# Fitting a helical minibinder to a GST N-terminal domain-containing protein

How do you cover an oily patch of protein when its edges are charged? That is the chemical problem on our target, a GST N-terminal domain-containing protein from Neoptera. Leucines, methionines and alanines lie beside arginine, lysine and histidine, and a binder has to face them all at once.

The target sequence is: MGVILYYVPEGPPSLAVMMALKHFQIDYKLVEVDFPKGEHLEEEYEKMNPQKEIPTLDDNGFFLSESTAILQYLADEYKKDDPIYPNEAKKRAVVNHRLAFNVASYYARIADYAIT

Our starting minibinder, 93 residues long, is: GPEEAEKEADKLLESLEEEVEESDDDDPPFNLLVLLVEVAIVAFLLKKAGKSKEEIIDKLISFFKKVASKLPGGFDIEKQKEIISETIDKYLN

Backbone model:
């Protein structure tokens, strides 16, 4: 039992969660998903992540997708007394805004940066 | 292309450095969750620019050295080097 991260090499969302797990000093196991062979499309993976995307966190049977949501959850669950993810509404909203902006600006358009 | 990827990575790092320098003492100067997301983007862009694992690691460590004073107490630069090195080695195969 414990924390498991299902990830792929060279995926920025996977890297962000991997670094968070180390910074938060969480004991975890990595499971590489065979993306070229479509392991993320199989029924076993879909049970954990209905959107069939990577990464997926498994925290003792609590499955969570979307890397920014995973970061928020890890901060709330494992770093409750740390101001990393503030509880005050305005401060938290600023963090939420920045995370959403990064997803919309970079993760959704990663291929565009490789071309331009 | 590779040159545009590198320029964007540098621009993102510079923007983060400026934000840390301009932050209010009463508000968090920056947020670790945001930082981790943006550092992951930088690593990806540097990879697309043709940088080696070692070059990417060095670039990220240099960045963390510049912002270390604003990180939560107890950030050890040697620990940061370890986290970055191990994560990038695993991430990039």
């Amino acid at each position: 039992m414990g924390v498991i991260l299902y990830y792929v090499p060279e995926g920025p969302p996977s890297l962000a969660v991997m670094m968070a797990l180390k910074h938060f000093q969480i004991d975890y196991k990595l499971v590489e998903v065979d993306f070229p062979k479509g392991e993320h499309l199989e029924e076993e993976y879909e049970k954990m992540n209905p959107q069939k995307e990577i990464p997926t966190l498994d925290d003792n049977g609590f499955f969570l997708s979307e890397s920014t949501a995973i970061l928020q959850y890890l901060a709330d669950e494992y770093k409750k007394d740390d101001p990393i993810y503030p509880n005050e509404a305005k401060k938290r909203a600023v963090v939420n805004h920045r995370l959403a902006f990064n997803v919309a600006s970079y993760y959704a358009r990663i291929a565009d940066y490789a071309i331009t | 292309g590779p040159e545009e990827a590198e320029k964007e990575a540098d621009k993102l790092l510079e923007s983060l450095e400026e934000e840390v320098e301009e932050s209010d003492d009463d508000d968090p100067p920056f947020n670790l969750l945001v930082l981790l997301v943006e550092v992951a983007i930088v690593a990806f862009l540097l990879k697309k620019a043709g940088k080696s694992k070692e070059e990417i690691i060095d670039k990220l460590i240099s960045f963390f050295k510049k912002v270390a004073s604003k990180l939560p107490g107890g950030f050890d630069i040697e620990k940061q080097k370890e986290i970055i090195s191990e994560t990038i080695d695993k991430y990039l195969n």

All structures and binding effects here are model predictions, and experiments might show something different.

The binder lays helix 2 across the site, from target I84 to target P12. Helix 1 runs past target R98 and Y106, and helix 4 past target M19 and K22. Mutations are always in the binder, and each variant is made from the current lead, the best design so far.

## A40E

When it comes to A40E, predicted binding gets far worse. In helix 2, A40 nestles against target P12, L15 and A16. Glutamate hydrogen-bonds to target S67 but leaves L15 and A16, and binder E86 loses its salt bridge to target K22. A long, charged side chain probably cannot fit this nonpolar spot without disturbing the interface. We keep the starting design.

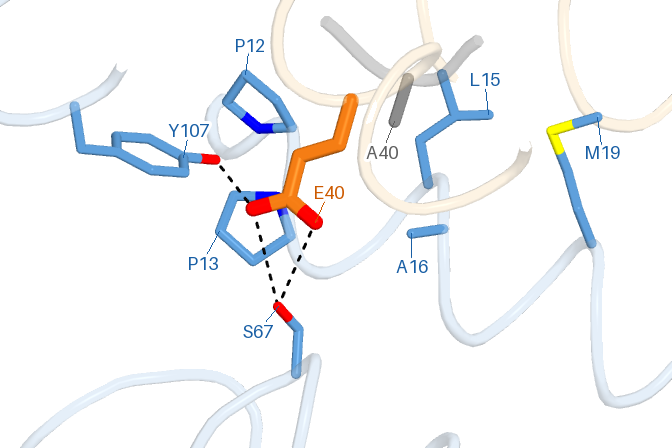
A40E near target P12, L15, A16 and S67, with the old side chain gray, the new one orange and target residues blue. Only one of the repeated predictions is pictured each time, with dashes for its possible hydrogen bonds; the text counts only contacts that most of the models share.

## V39I/K90R

For V39I/K90R, we'd expect binding on par with the current lead's. In helix 2, isoleucine touches target M19 just as valine does. In helix 4, arginine only grazes target M18 and L30, where lysine rests against them. Both mutations preserve the chemistry, and we carry neither forward.

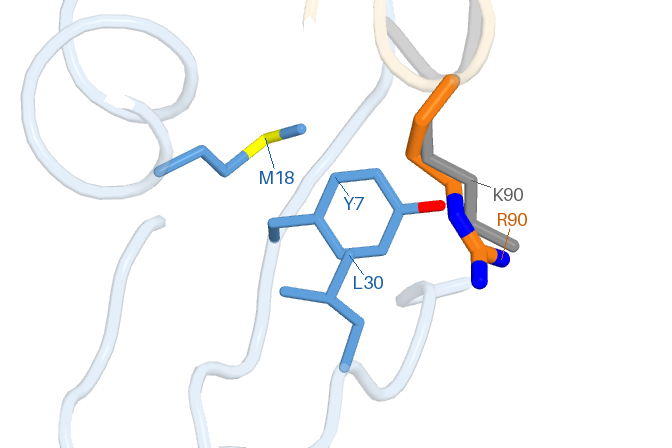
K90R beside target Y7, M18 and L30.

## Q80E/T87S

With Q80E/T87S applied, predicted binding is enhanced. Both positions lie in helix 4. Q80 hardly reaches target H23, whereas E80 hydrogen-bonds to it, a natural pairing for a carboxylate. Serine lacks threonine's methyl group and only brushes target L15, M18 and M19. The new bond or the smaller side chain could be helping, and we cannot separate them. This becomes the current lead.

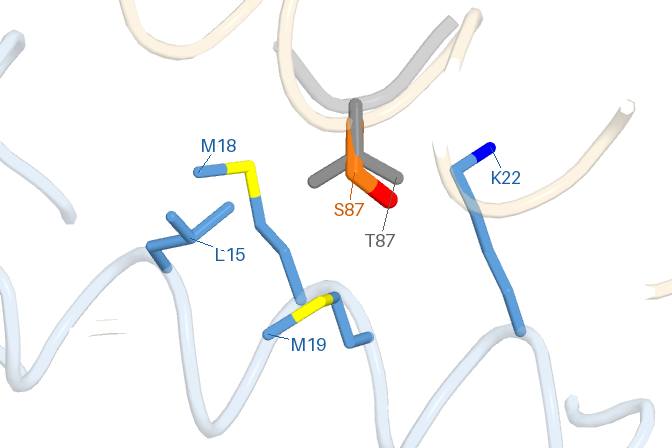
T87S beside target L15, M18, M19 and K22.

## S87E/K90L

Now, with S87E/K90L, modelled binding gets worse. E87 presses against target M18, M19 and K22 and hydrogen-bonds to target Y28. L90 largely gives up lysine's packing on target Y7, M18 and L30. Putting a charge beside methionines may be costly, as may shortening residue 90. We drop both.

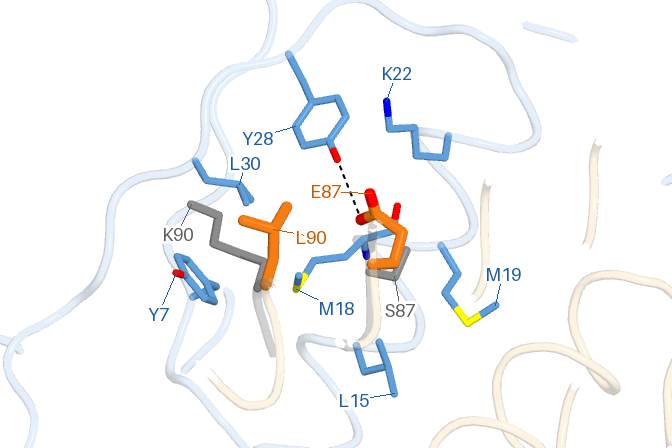
S87E/K90L among target L15, M18, M19, K22, Y28 and L30.

## L36M/S87T

For L36M/S87T, we'd expect weaker binding than the current lead's. In helix 2, methionine keeps leucine's contacts with target M19 and A20 and extends to F24. Threonine restores packing on target L15 and M19. So added contact guarantees nothing. Position 87 may prefer a small residue, though the flexible methionine could also be responsible. The lead stands.

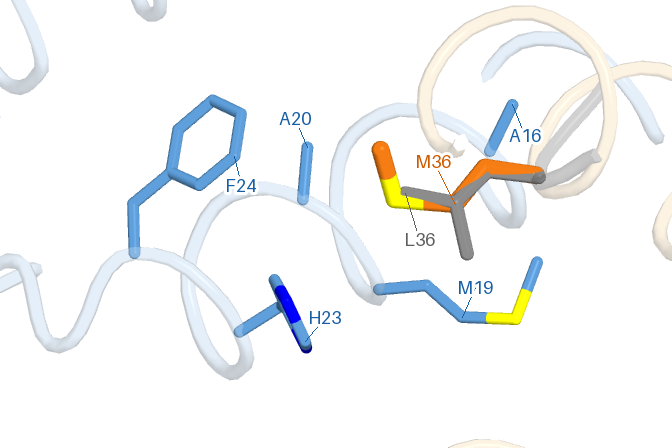
L36M beside target M19, A20, H23 and F24.

## E4Y/E8D

With E4Y/E8D applied, predicted binding is maintained. In helix 1, residue 4 only skims target Y113, whether glutamate or tyrosine. D8 retains the salt bridge to target R109 and trades packing on Y113 for a hydrogen bond. Either acid seems able to serve that arginine, and we keep the lead.

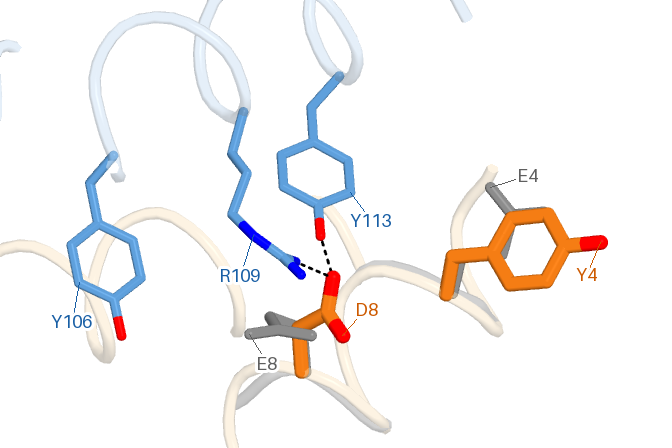
E4Y/E8D near target Y106, R109 and Y113.

## L33K/E80A

When it comes to L33K/E80A, computed binding gets far worse. Near the start of helix 2, L33 occupies a pocket formed by target L71, Q72, A75, I84 and Y85. Lysine abandons it and ends up beside target R98, positive against positive. A80 also loses the hydrogen bond to target H23. The emptied pocket and the repulsion are likely causes, although the mutations come together. We discard both.

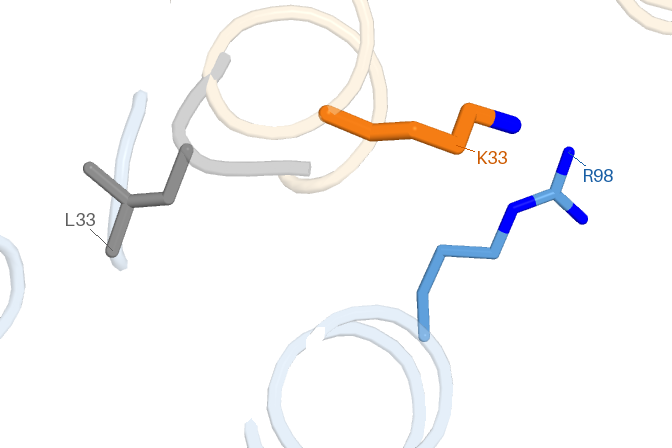
L33K near target R98, with the old binder superimposed on the new pose.

## E80F

For E80F, we'd expect binding comparable to the current lead's. Phenylalanine cannot make the hydrogen bond to target H23 and leans on target M19 instead. That bond therefore looks dispensable, at least when nonpolar contact replaces it. E80 stays.

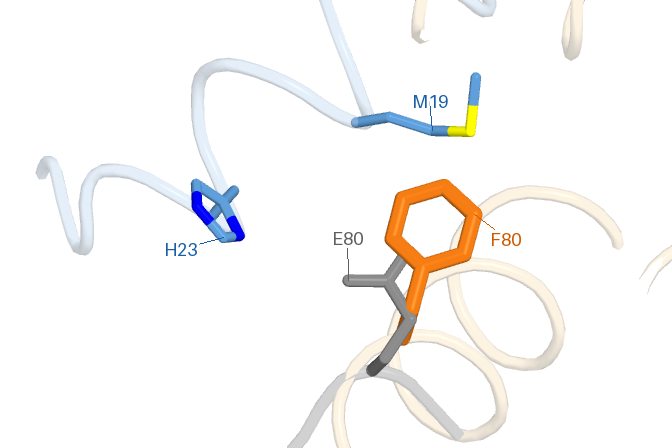
E80F beside target M19 and H23.

## E19D/V39A

With E19D/V39A applied, modelled binding is unchanged. The shorter acid in helix 1 still forms a salt bridge with target R98, while A39 loses most of valine's contact with target M19. That contact appears to be a minor one. Neither mutation is kept.

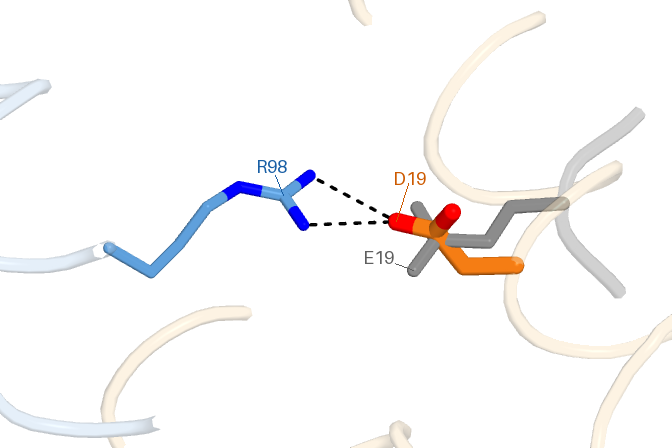
E19D facing target R98.

## Y91W

Now, with Y91W, predicted binding gets better. At the end of helix 4, tyrosine lies against target E10, G11 and L15. Tryptophan keeps these contacts and adds target P9 and M18. The backbone-to-backbone hydrogen bond with target E10 persists, while the side chain's bond moves from the backbone of E10 to that of G11. The broader ring plausibly covers this loop and its neighbouring helix more fully while still offering a donor. This is our new lead.

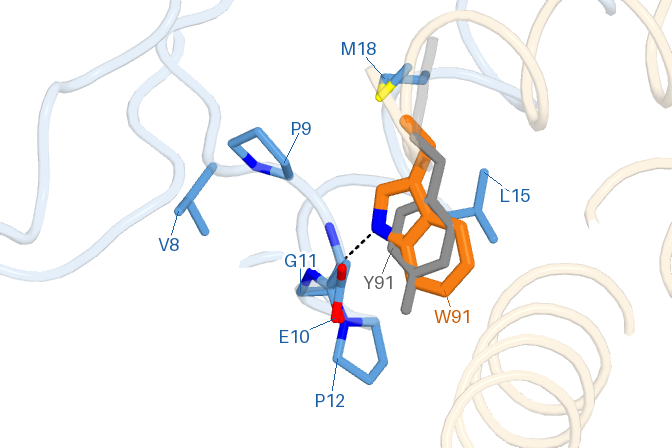
Y91W against target P9, E10, G11, L15 and M18.

## F30Y/L36F

For F30Y/L36F, we'd expect binding level with the current lead's. F30, in the loop before helix 2, has no lasting target contact, whereas tyrosine packs against target R98 and hydrogen-bonds to it. F36 covers target M19, A20 and H23 as leucine does. The added bond brings no evident net gain, and the lead stands.

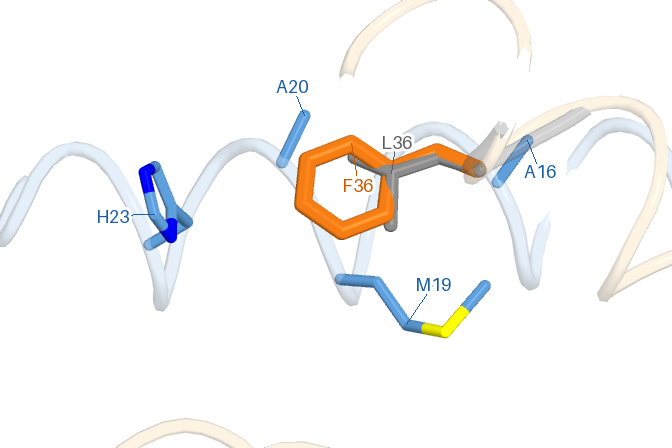
L36F beside target A16, M19, A20 and H23.

## L32Q/L33I

With L32Q/L33I applied, predicted binding holds steady. Glutamine swaps leucine's packing on target H23 for a hydrogen bond and still touches target I84. Isoleucine stays with target L71, Q72 and Y85, exchanging A75 and I84 for V95 and L99. The pocket seems to accept another aliphatic residue of the same size. We retain both leucines.

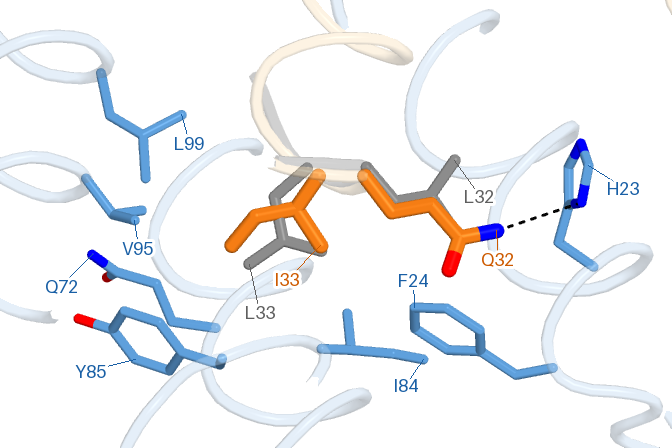
L32Q/L33I among target H23, Q72, I84, Y85, V95 and L99.

## L36F

When it comes to L36F alone, computed binding stays where it was. The ring keeps target M19, A20 and H23 and adds A16, while binder L33 slips off target Q72. There is apparently room for an aromatic here, but no reward, so L36 remains.

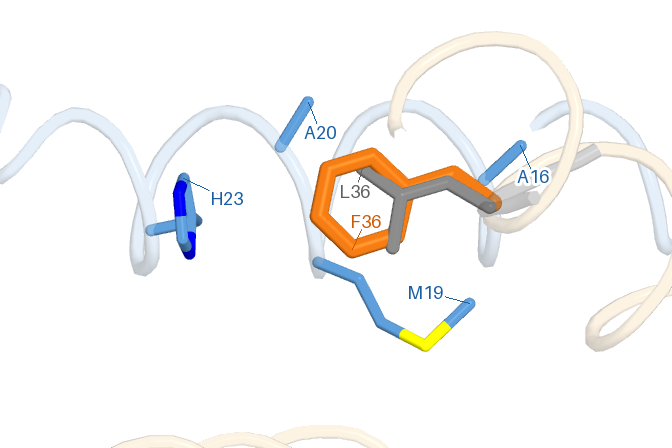
L36F on its own, against target A16, M19, A20 and H23.

## L33W

For L33W, we'd expect binding to be weaker than the current lead's. Tryptophan keeps target L71, A75 and I84, reaches A20 and F24, and hydrogen-bonds to the backbone of L71. However, it loses target Q72 and Y85. The large, flat ring probably fits the pocket less well than a compact aliphatic group. We keep leucine.

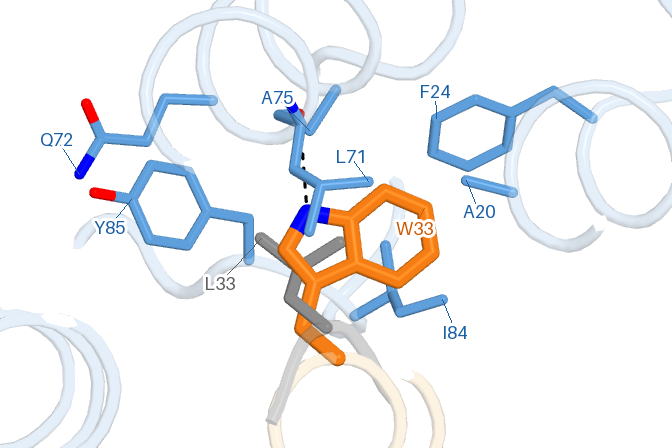
L33W among target A20, F24, L71, Q72, A75, I84 and Y85.

## I41V/I77L

With I41V/I77L applied, predicted binding is maintained. In helix 2, valine keeps target Y106 but no longer reaches Y107 or I110. Residue 77, in helix 4, has no persistent target contact in either form. New contacts elsewhere, such as binder E38 on target Y106, may offset the loss. The lead is unchanged.

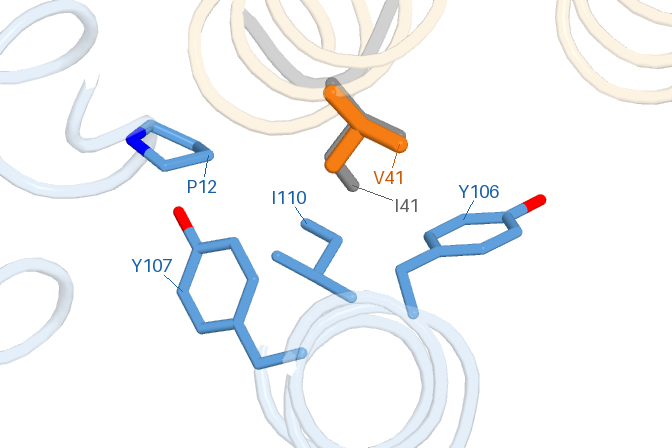
I41V near target Y106, Y107 and I110.

## P2K

Now, with P2K, modelled binding stays about the same. Neither proline nor lysine at the tip of helix 1 settles against the target, so the new charge has no partner there. We leave P2 in place.

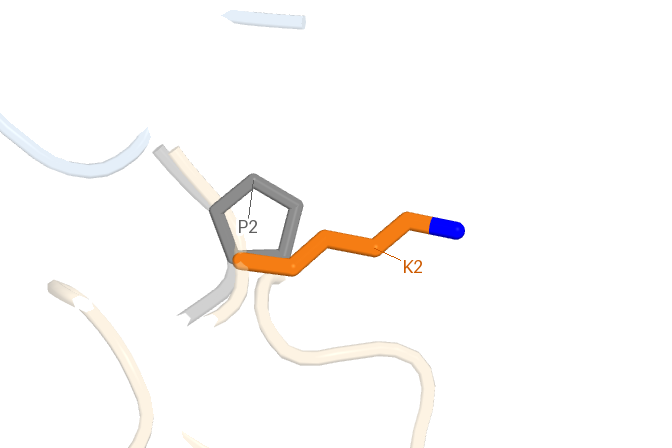
P2K, with no target residue close enough to draw.

## E86D

For E86D, we'd expect binding to match the current lead's. In helix 4, aspartate preserves both the packing and the salt bridge with target K22. Either length of acid appears adequate, and E86 stays.

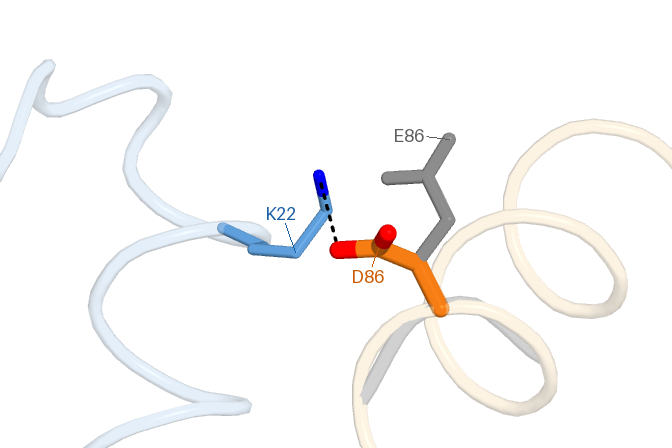
E86D facing target K22.

## I83V/E86D

With I83V/E86D applied, predicted binding is again maintained. Valine touches target M19, K22 and H23 as isoleucine does. This time D86 rests on target K22 without a salt bridge, while binder K79 gains a hydrogen bond to the backbone of target H23. The bridge seems replaceable, and we adopt neither mutation.

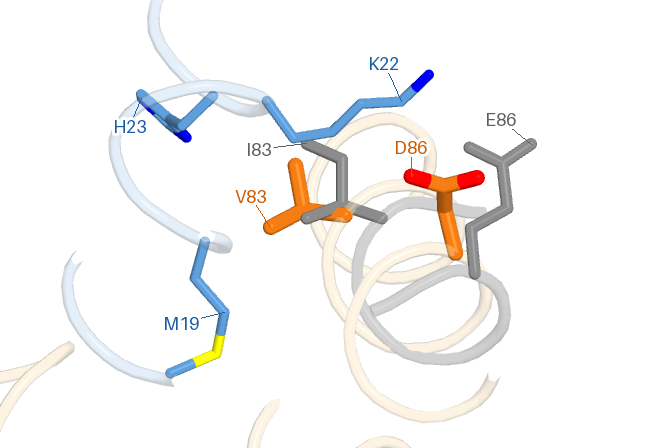
I83V/E86D beside target M19, K22 and H23.

## What this target wants

The best design overall carries Q80E/T87S/Y91W. It is predicted to bind far better than the starting design, with a confidently modelled interface.

Its sequence is: GPEEAEKEADKLLESLEEEVEESDDDDPPFNLLVLLVEVAIVAFLLKKAGKSKEEIIDKLISFFKKVASKLPGGFDIEKEKEIISESIDKWLN

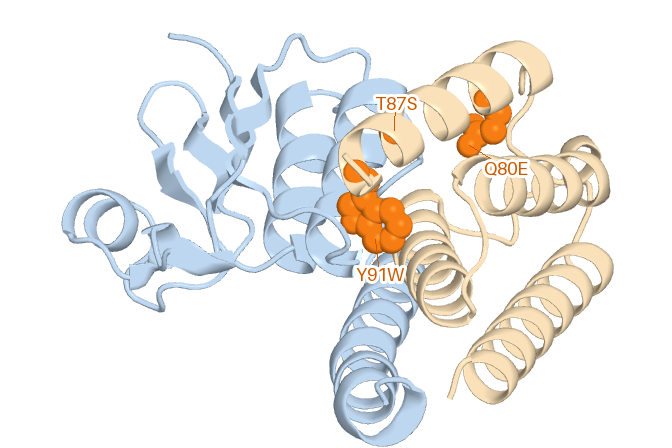
The final complex, with the target pale blue, the binder pale orange and side chains that differ from the start as orange spheres.

The predictions favor a nonpolar face on helix 2, sized to each spot. Binder position 33 suits leucine or isoleucine in the pocket around target L71 and Y85. Position 36 takes leucine or phenylalanine over target M19 and A20, and position 40 suits alanine against target P12, L15 and A16.

On helix 4, they favor tryptophan at 91, covering target P9, E10 and G11, and the combination of serine at 87 with glutamate at 80, although phenylalanine serves about as well at 80. Around the rim, acids at binder positions 8, 19 and 86 meet target R109, R98 and K22, with aspartate and glutamate faring similarly.

The models argue against charge at 40, tryptophan at 33 and probably lysine there too. Enlarging 87 also looks risky, though we see that only alongside other mutations. Throughout, extra hydrogen bonds do not reliably improve predicted binding, and they seem a poor trade for a well-fitted nonpolar side chain in a pocket.